# Side-chain swaps in a minibinder against ribosome-recycling factor

The binder covers a patch of ribosome-recycling factor from Candidatus Berkelbacteria where strands, loops and helices present two tyrosines, a tryptophan, a methionine and an aspartate. It is a 66-residue minibinder that meets this surface with two helices and their connecting loop.

Target sequence: MALQPILNQLKPKMNEVTDKLVEDLRTVRTGKASGSLIENIMISYYGAQTPLKNMANITTPDAFLIVVQPWDANALNDIENGLKNSDMGFSTANDGRVIRISLPPLTEERRNDFIKLIHQKAESARIALRNVRQTAWEDIQAEKKSGELTEDDLYQGEKDLNKMIEDANNQIKTVIDAKEKELKQI

Starting binder: GMSPRERREDQAIRLRFTRNGIKFLQFIERQLLKQDQGSKEVRRNLAAARKRLRELQQRERDIEAE

A model of the two together, with the target as the first chain:
């Protein structure tokens, strides 16, 4: 009885950790042009804040160029200012119709720096998983001490807990490997 | 040079783009309406956004009439 509720609450907590990692990795530059680098930058237009993707068509004609064409041409200067203020280090050119964002080529040194950053983010996720596991383990031990769980329940709980954490760590590895592969294809 | 079919396709592209602009400014208007209407700056921004929205709506009508 008491064991299964603890285990059932664990899965959403682990998914939250993995989802946070995926979101953190979206901000890591892959070395080639992608709308995801800029699409969520908040732009002020007429005093209202909106993500860039809501106000413009964003295309990537090649690996080093992002082209932003606002739905309303009057937004060009606001978008250019928002991109410059984002402190992303992009080189922008505004020709009165579109904003062209140039990305410098990714050097081997910078690629290695991004790989290091990716692994640092993975380690933070693994630490978060260890904390989630520890809390669940303490809850199981408390239920055993209160008499709600048997010794067999404690053994099975630890086994199930370790399997769930192993699966979550494997998911983290899959996410990291995919991102690292993406970086190396540049 | 454009054929009648190419002109229709160009018109459709320009119309779709203009309609996206209209949807965007309607969203901006909605966001501004959530702000403090006692602010002179908010009222000025709302008036300006509404004027721009009317301009795009007129552009839509002009493209439709081509």
């Amino acid at each position: 009885m008491a064991l299964q509720p603890i285990l059932n609450q664990l899965k959403p907590k682990m998914n939250e950790v993995t989802d946070k990692l995926v979101e953190d990795l979206r901000t890591v530059r892959t070395g080639k042009a992608s709308g995801s680098l800029i699409e969520n930058i908040m732009i002020s237009y007429y005093g209202a804040q909106t993500p860039l993707k809501n106000m413009a068509n964003i295309t990537t004609p090649d690996a080093f160029l992002i082209v932003v064409q606002p739905w309303d041409a009057n937004a060009l200067n606001d978008i250019e200012n928002g991109l410059k203020n984002s402190d992303m280090g992009f080189s922008t050119a505004n020709d009165g119709r579109v904003i062209r964002i140039s990305l410098p080529p990714l050097t081997e040194e910078r690629r290695n720096d991004f790989i290091k950053l990716i692994h640092q983010k993975a380690e933070s996720a693994r630490i978060a998983l260890r904390n989630v596991r520890q809390t669940a383990w303490e809850d199981i031990q408390a239920e055993k001490k209160s008499g709600e769980l048997t010794e067999d329940d404690l053994y099975q709980g630890e086994k199930d807990l370790n399997k769930m954490i192993e699966d979550a760590n494997n998911q983290i590895k899959t996410v990291i490997d995919a991102k690292e592969k993406e970086l190396k294809q540049i | 040079g454009m054929s009648p079919r190419e002109r229709r396709e160009d018109q459709a592209i320009r119309l779709r783009f203009t309609r996206n602009g209209i949807k965007f400014l309607q969203f901006i208007e909605r966001q501004l309406l959530k702000q403090d209407q006692g602010s002179k700056e908010v009222r000025r921004n709302l008036a300006a956004a509404r004027k721009r929205l009317r301009e795009l709506q007129q552009r839509e009508r002009d493209i439709e009439a081509e």

All structures and outcomes here come from computation, and none has been measured in an assay. Each round makes one swap in the template, the best design so far, which is initially the starting binder.

## Round 1: N20F

Binder N20, in the first helix, rests against target W71. The N20F swap is predicted to compromise affinity for the target. Phenylalanine still meets target W71, but other contacts go, including the hydrogen bond from binder N45 to the backbone of target Y46. The larger side chain may shift the binder's seating.

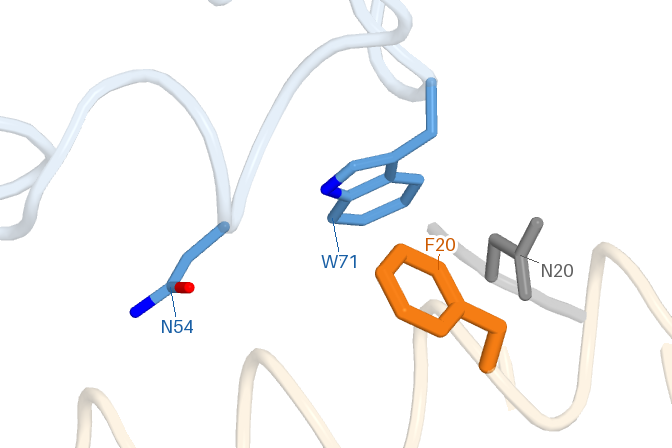
N20F beside target N54 and W71, with the old side chain gray, the new one orange and target residues blue. Only one of the repeated predictions is pictured each time, with dashes for its possible hydrogen bonds; the text counts only contacts that most of the models share.

## Round 2: A48K

Binder A48, in the second helix, touches target Y46. The computed effect of A48K on binding, judged against the template, is neutral. Lysine keeps the contact, probably because its flexible chain can lead the charge toward solvent. The template retains alanine.

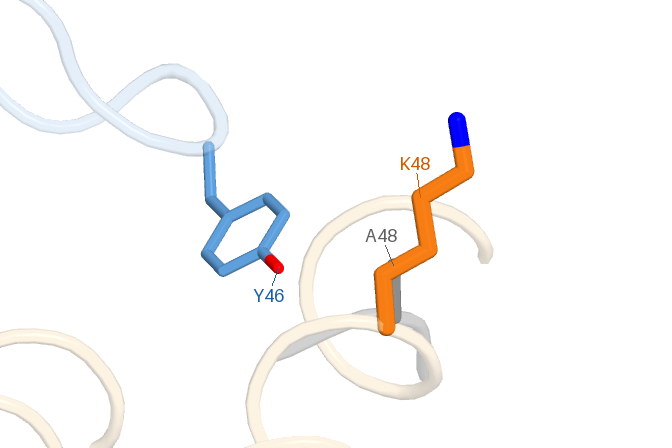
A48K beside target Y46.

## Round 3: F17H

Binder F17, in the first helix, lies against target Q69 and W71. F17H, when placed in the template, shifts predicted binding very unfavorably. The variant cannot be placed reliably on the target, so contacts offer no explanation. A polar imidazole may be a poor substitute for a hydrophobic group here.

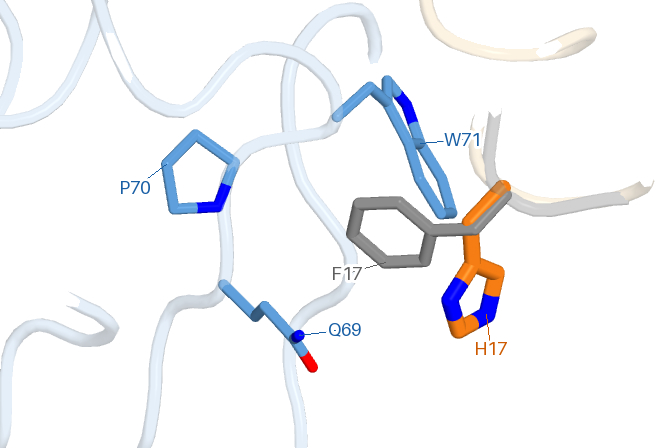
F17H laid onto the template's pose, with target Q69, P70 and W71.

## Round 4: A48V

This swap enlarges the methyl group that binder A48 sets against target Y46. Carrying A48V, the binder is expected to attach much less firmly. No dependable bound arrangement emerges. Since lysine is tolerated, the likely trouble is valine's branching next to the backbone, more than its size.

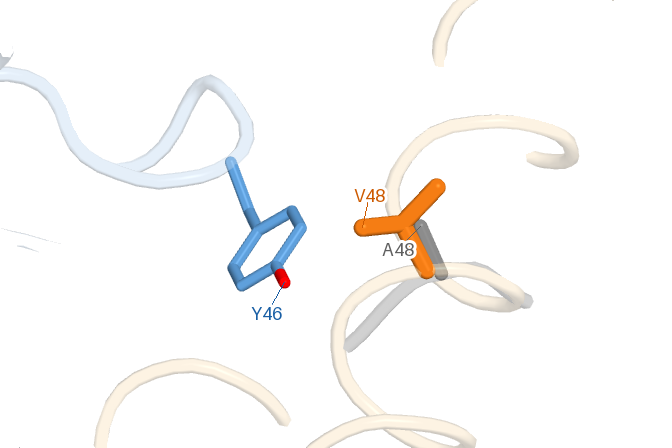
A48V laid onto the template's pose, with target Y46.

## Round 5: A49V

Binder A49, in the second helix, also touches target Y46. In predicted binding, A49V versus the template gives the advantage to the variant. Valine keeps that contact, while binder L25, I28 and R52 lose theirs with the same tyrosine. Its added methyl groups may fit the ring more snugly, though the contacts alone do not explain the gain. A49V enters the template.

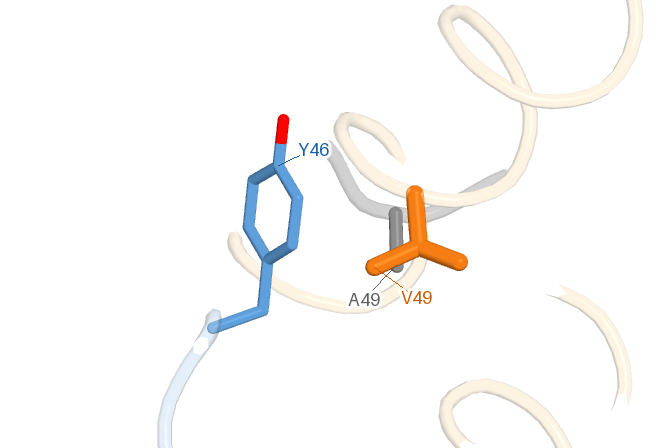
A49V beside target Y46.

## Round 6: N20W

Tryptophan replaces binder N20, the small amide next to target W71. N20W greatly weakens modelled binding to the target. The resulting complex is too uncertain to interpret, but the result agrees with round 1 in suggesting limited room for a large ring.

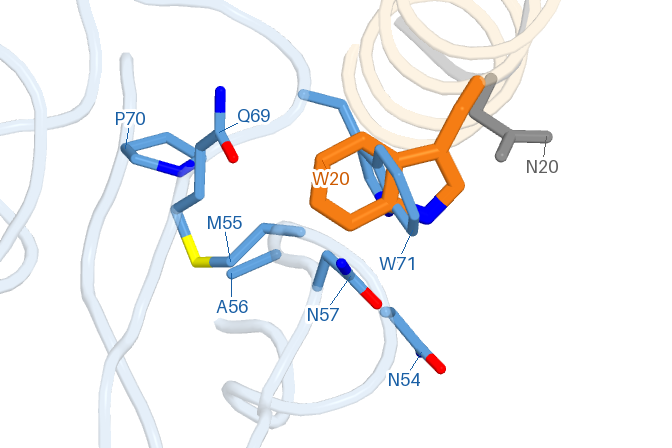
N20W laid onto the template's pose, with target residues including N54, M55, N57 and W71.

## Round 7: N20H

Binder N20, still against target W71, now becomes histidine. The N20H swap is predicted to spare affinity for the target. Histidine preserves the contact, and its compact polar ring plausibly resembles asparagine better than phenylalanine or tryptophan does. Asparagine stays.

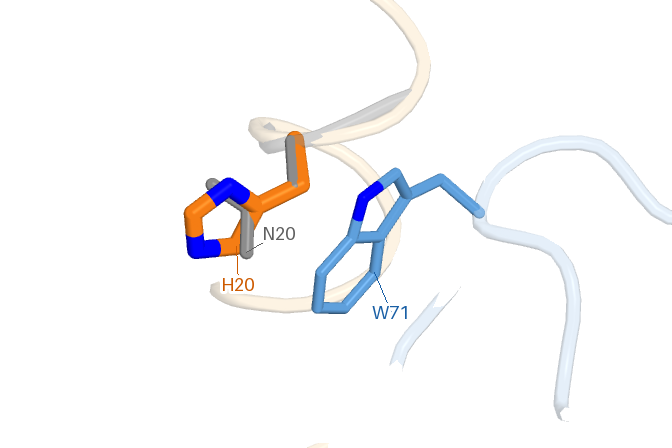
N20H beside target W71.

## Round 8: F17W

In the current template, binder F17 touches target N57, Q69 and W71. Judged against that template, the modelled effect of F17W on binding is neutral. Tryptophan reaches the same partners, so its extra surface appears to fit without adding anything. Phenylalanine is kept.

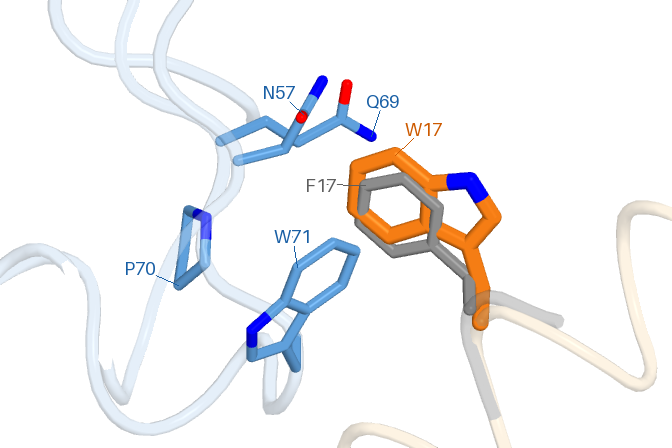
F17W with target N57, Q69, P70 and W71.

## Round 9: G21I

Binder G21, in the first helix, only grazes target W71. Placed in the template, G21I shifts computed binding sharply for the worse. Isoleucine reaches target W71 and D72, but binder N20 parts from target W71, and binder F17 from target N57 and Q69. Glycine probably allows a close approach that a bulky side chain prevents.

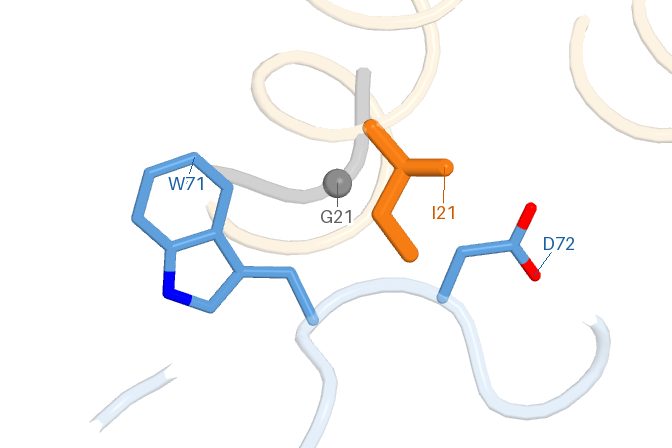
G21I with target W71 and D72.

## Round 10: F24Y

Binder F24, in the first helix, sits among target Y45, T50, N54 and M55. Carrying F24Y, the binder is predicted to hold the target far less firmly. Tyrosine keeps those neighbors, while binder Q35 loses its hydrogen bond to the backbone of target G47. The added hydroxyl may crowd the site or be buried without a partner.

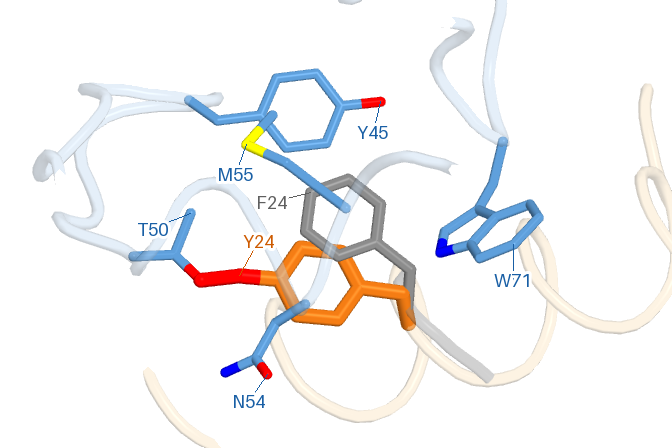
F24Y with target Y45, T50, N54, M55 and W71.

## Round 11: F17V

Valine replaces the ring of binder F17, which spans target N57, Q69 and W71. F17V versus the template is a tie in predicted binding. Valine touches only target W71. Taken with the histidine and tryptophan results, this suggests that hydrophobic contact there matters more than aromaticity or reach. The template is unchanged.

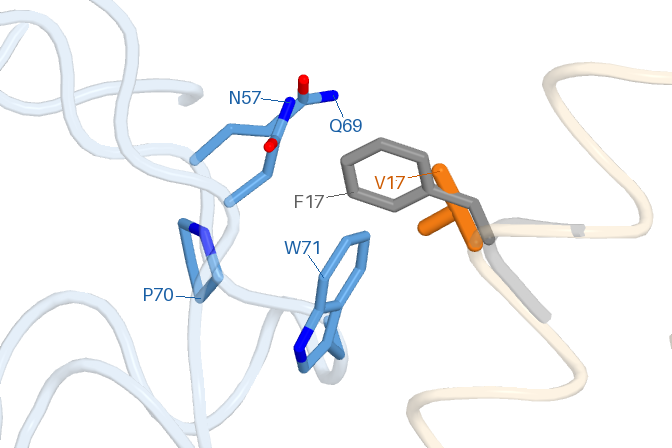
F17V with target N57, Q69, P70 and W71.

## Round 12: V49L

Binder V49, which leans on target Y46, is lengthened to leucine. V49L strongly weakens computed binding to the target. Leucine still meets the tyrosine, but binder F17 loses touch with target N57. Valine outperforms both alanine and leucine, which suggests a closely sized space that leucine overfills.

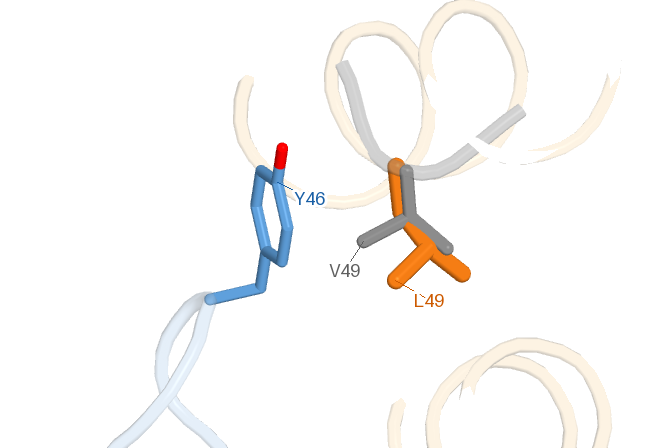
V49L beside target Y46.

## Round 13: F24L

Leucine replaces the ring that binder F24 holds against target Y45, T50, N54 and M55. The F24L swap is predicted to boost affinity for the target. Leucine retains only target Y45 and M55. Elsewhere, binder R16 gains a hydrogen bond to target N57 and contact with target W71, and binder L25 returns to target Y46. A smaller hydrophobic group may let the first helix settle more favorably. F24L joins A49V in the template.

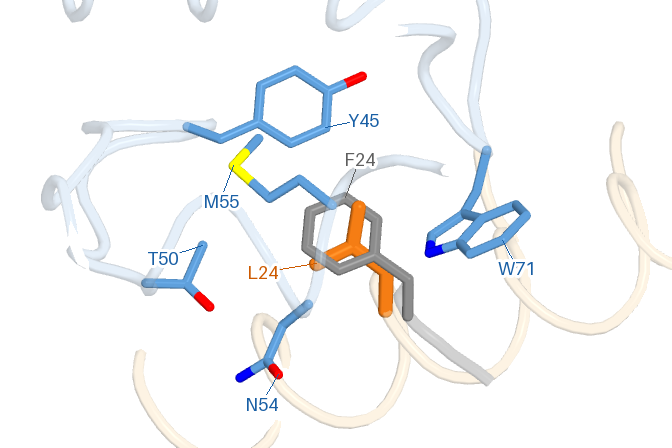
F24L with target Y45, T50, N54, M55 and W71.

## Round 14: N20F

Binder N20 still contacts target W71, now with leucine one helical turn away. The predicted effect of N20F on binding, judged against this template, is a large reduction. Phenylalanine touches target M55 and W71, but binder R16 loses its new contacts and binder F17 leaves target N57. As in round 1, the ring seems to fit at its neighbors' expense.

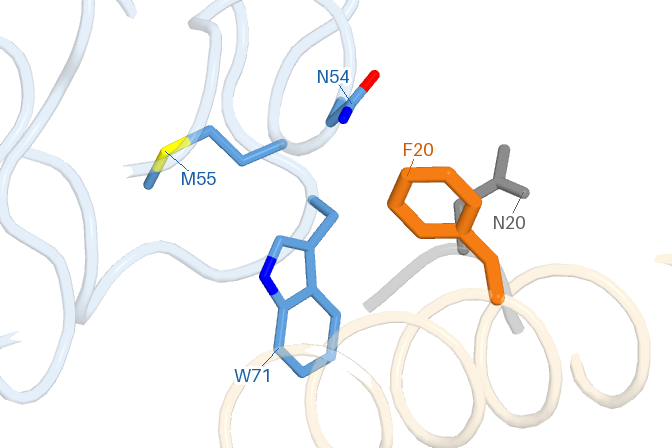
N20F with target N54, M55 and W71.

## Round 15: Q35M

Binder Q35, in the loop, forms a hydrogen bond to the backbone of target G47. Q35M, when placed in the template, leaves modelled binding about where it was. Methionine exchanges that bond for packing against target A48, so either the changes offset each other or neither matters much. Glutamine remains.

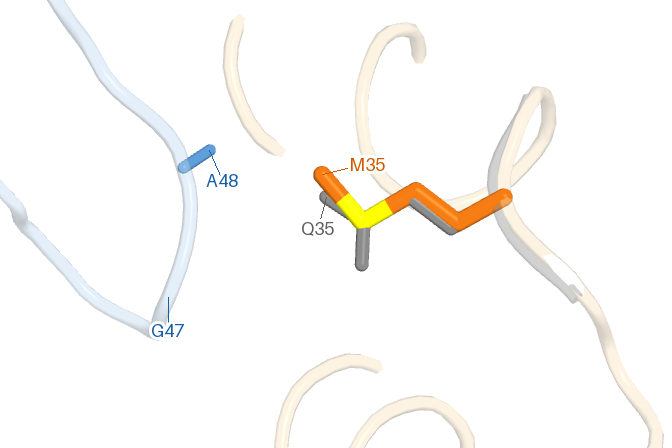
Q35M with target G47 and A48.

## Round 16: Q35R

Arginine replaces binder Q35, the loop's link to the backbone of target G47. Q35R leaves predicted binding essentially unchanged. Arginine makes the same hydrogen bond, and its charge apparently brings no benefit. The swap is not carried forward.

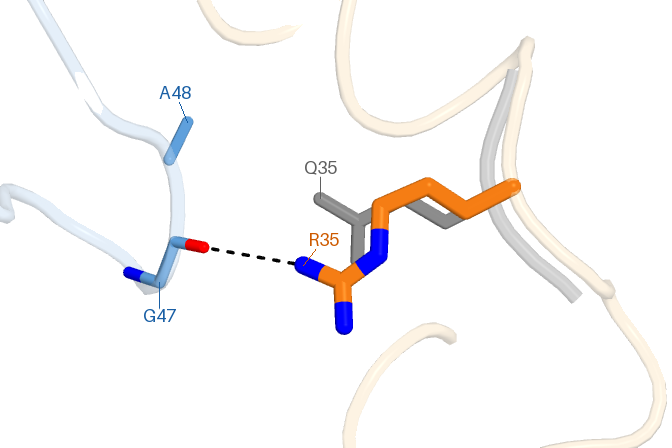
Q35R with target G47 and A48.

## The design carrying F24L and A49V

The best design in the series combines F24L and A49V. It is predicted to bind far better than the starting binder, and its interface is modelled with confidence.

Final binder: GMSPRERREDQAIRLRFTRNGIKLLQFIERQLLKQDQGSKEVRRNLAAVRKRLRELQQRERDIEAE

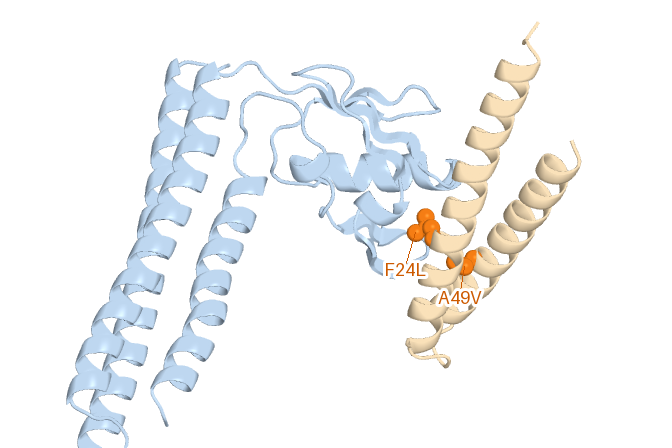
The whole final complex, with the target pale blue, the binder pale orange and the side chains that differ from the start as orange spheres.

## What the predictions favor

The predictions favor closely sized hydrophobic side chains around the target's aromatic residues. Binder position 24 does best with leucine against target Y45 and M55, and poorly with tyrosine. At target Y46, binder position 49 prefers valine to alanine and especially to leucine, whereas position 48 accepts alanine or lysine but not valine.

Around target W71, binder position 17 appears to need a hydrophobic group: phenylalanine, tryptophan and valine serve, while histidine fares badly. Position 20 favors compact polar asparagine or histidine over phenylalanine or tryptophan, and position 21 favors glycine over isoleucine.

Polar contacts complete the modelled interface. Binder R16 bonds to target N57, binder N45 bonds to the backbone of target Y46, and binder R52 forms a salt bridge with target D72, although no swap tests these positions directly. Binder position 35 accepts glutamine, methionine or arginine. The main thing the predictions warn against is excess bulk at binder positions 20, 21, 24 and 49, where a larger side chain can keep its own contacts while costing others across the interface.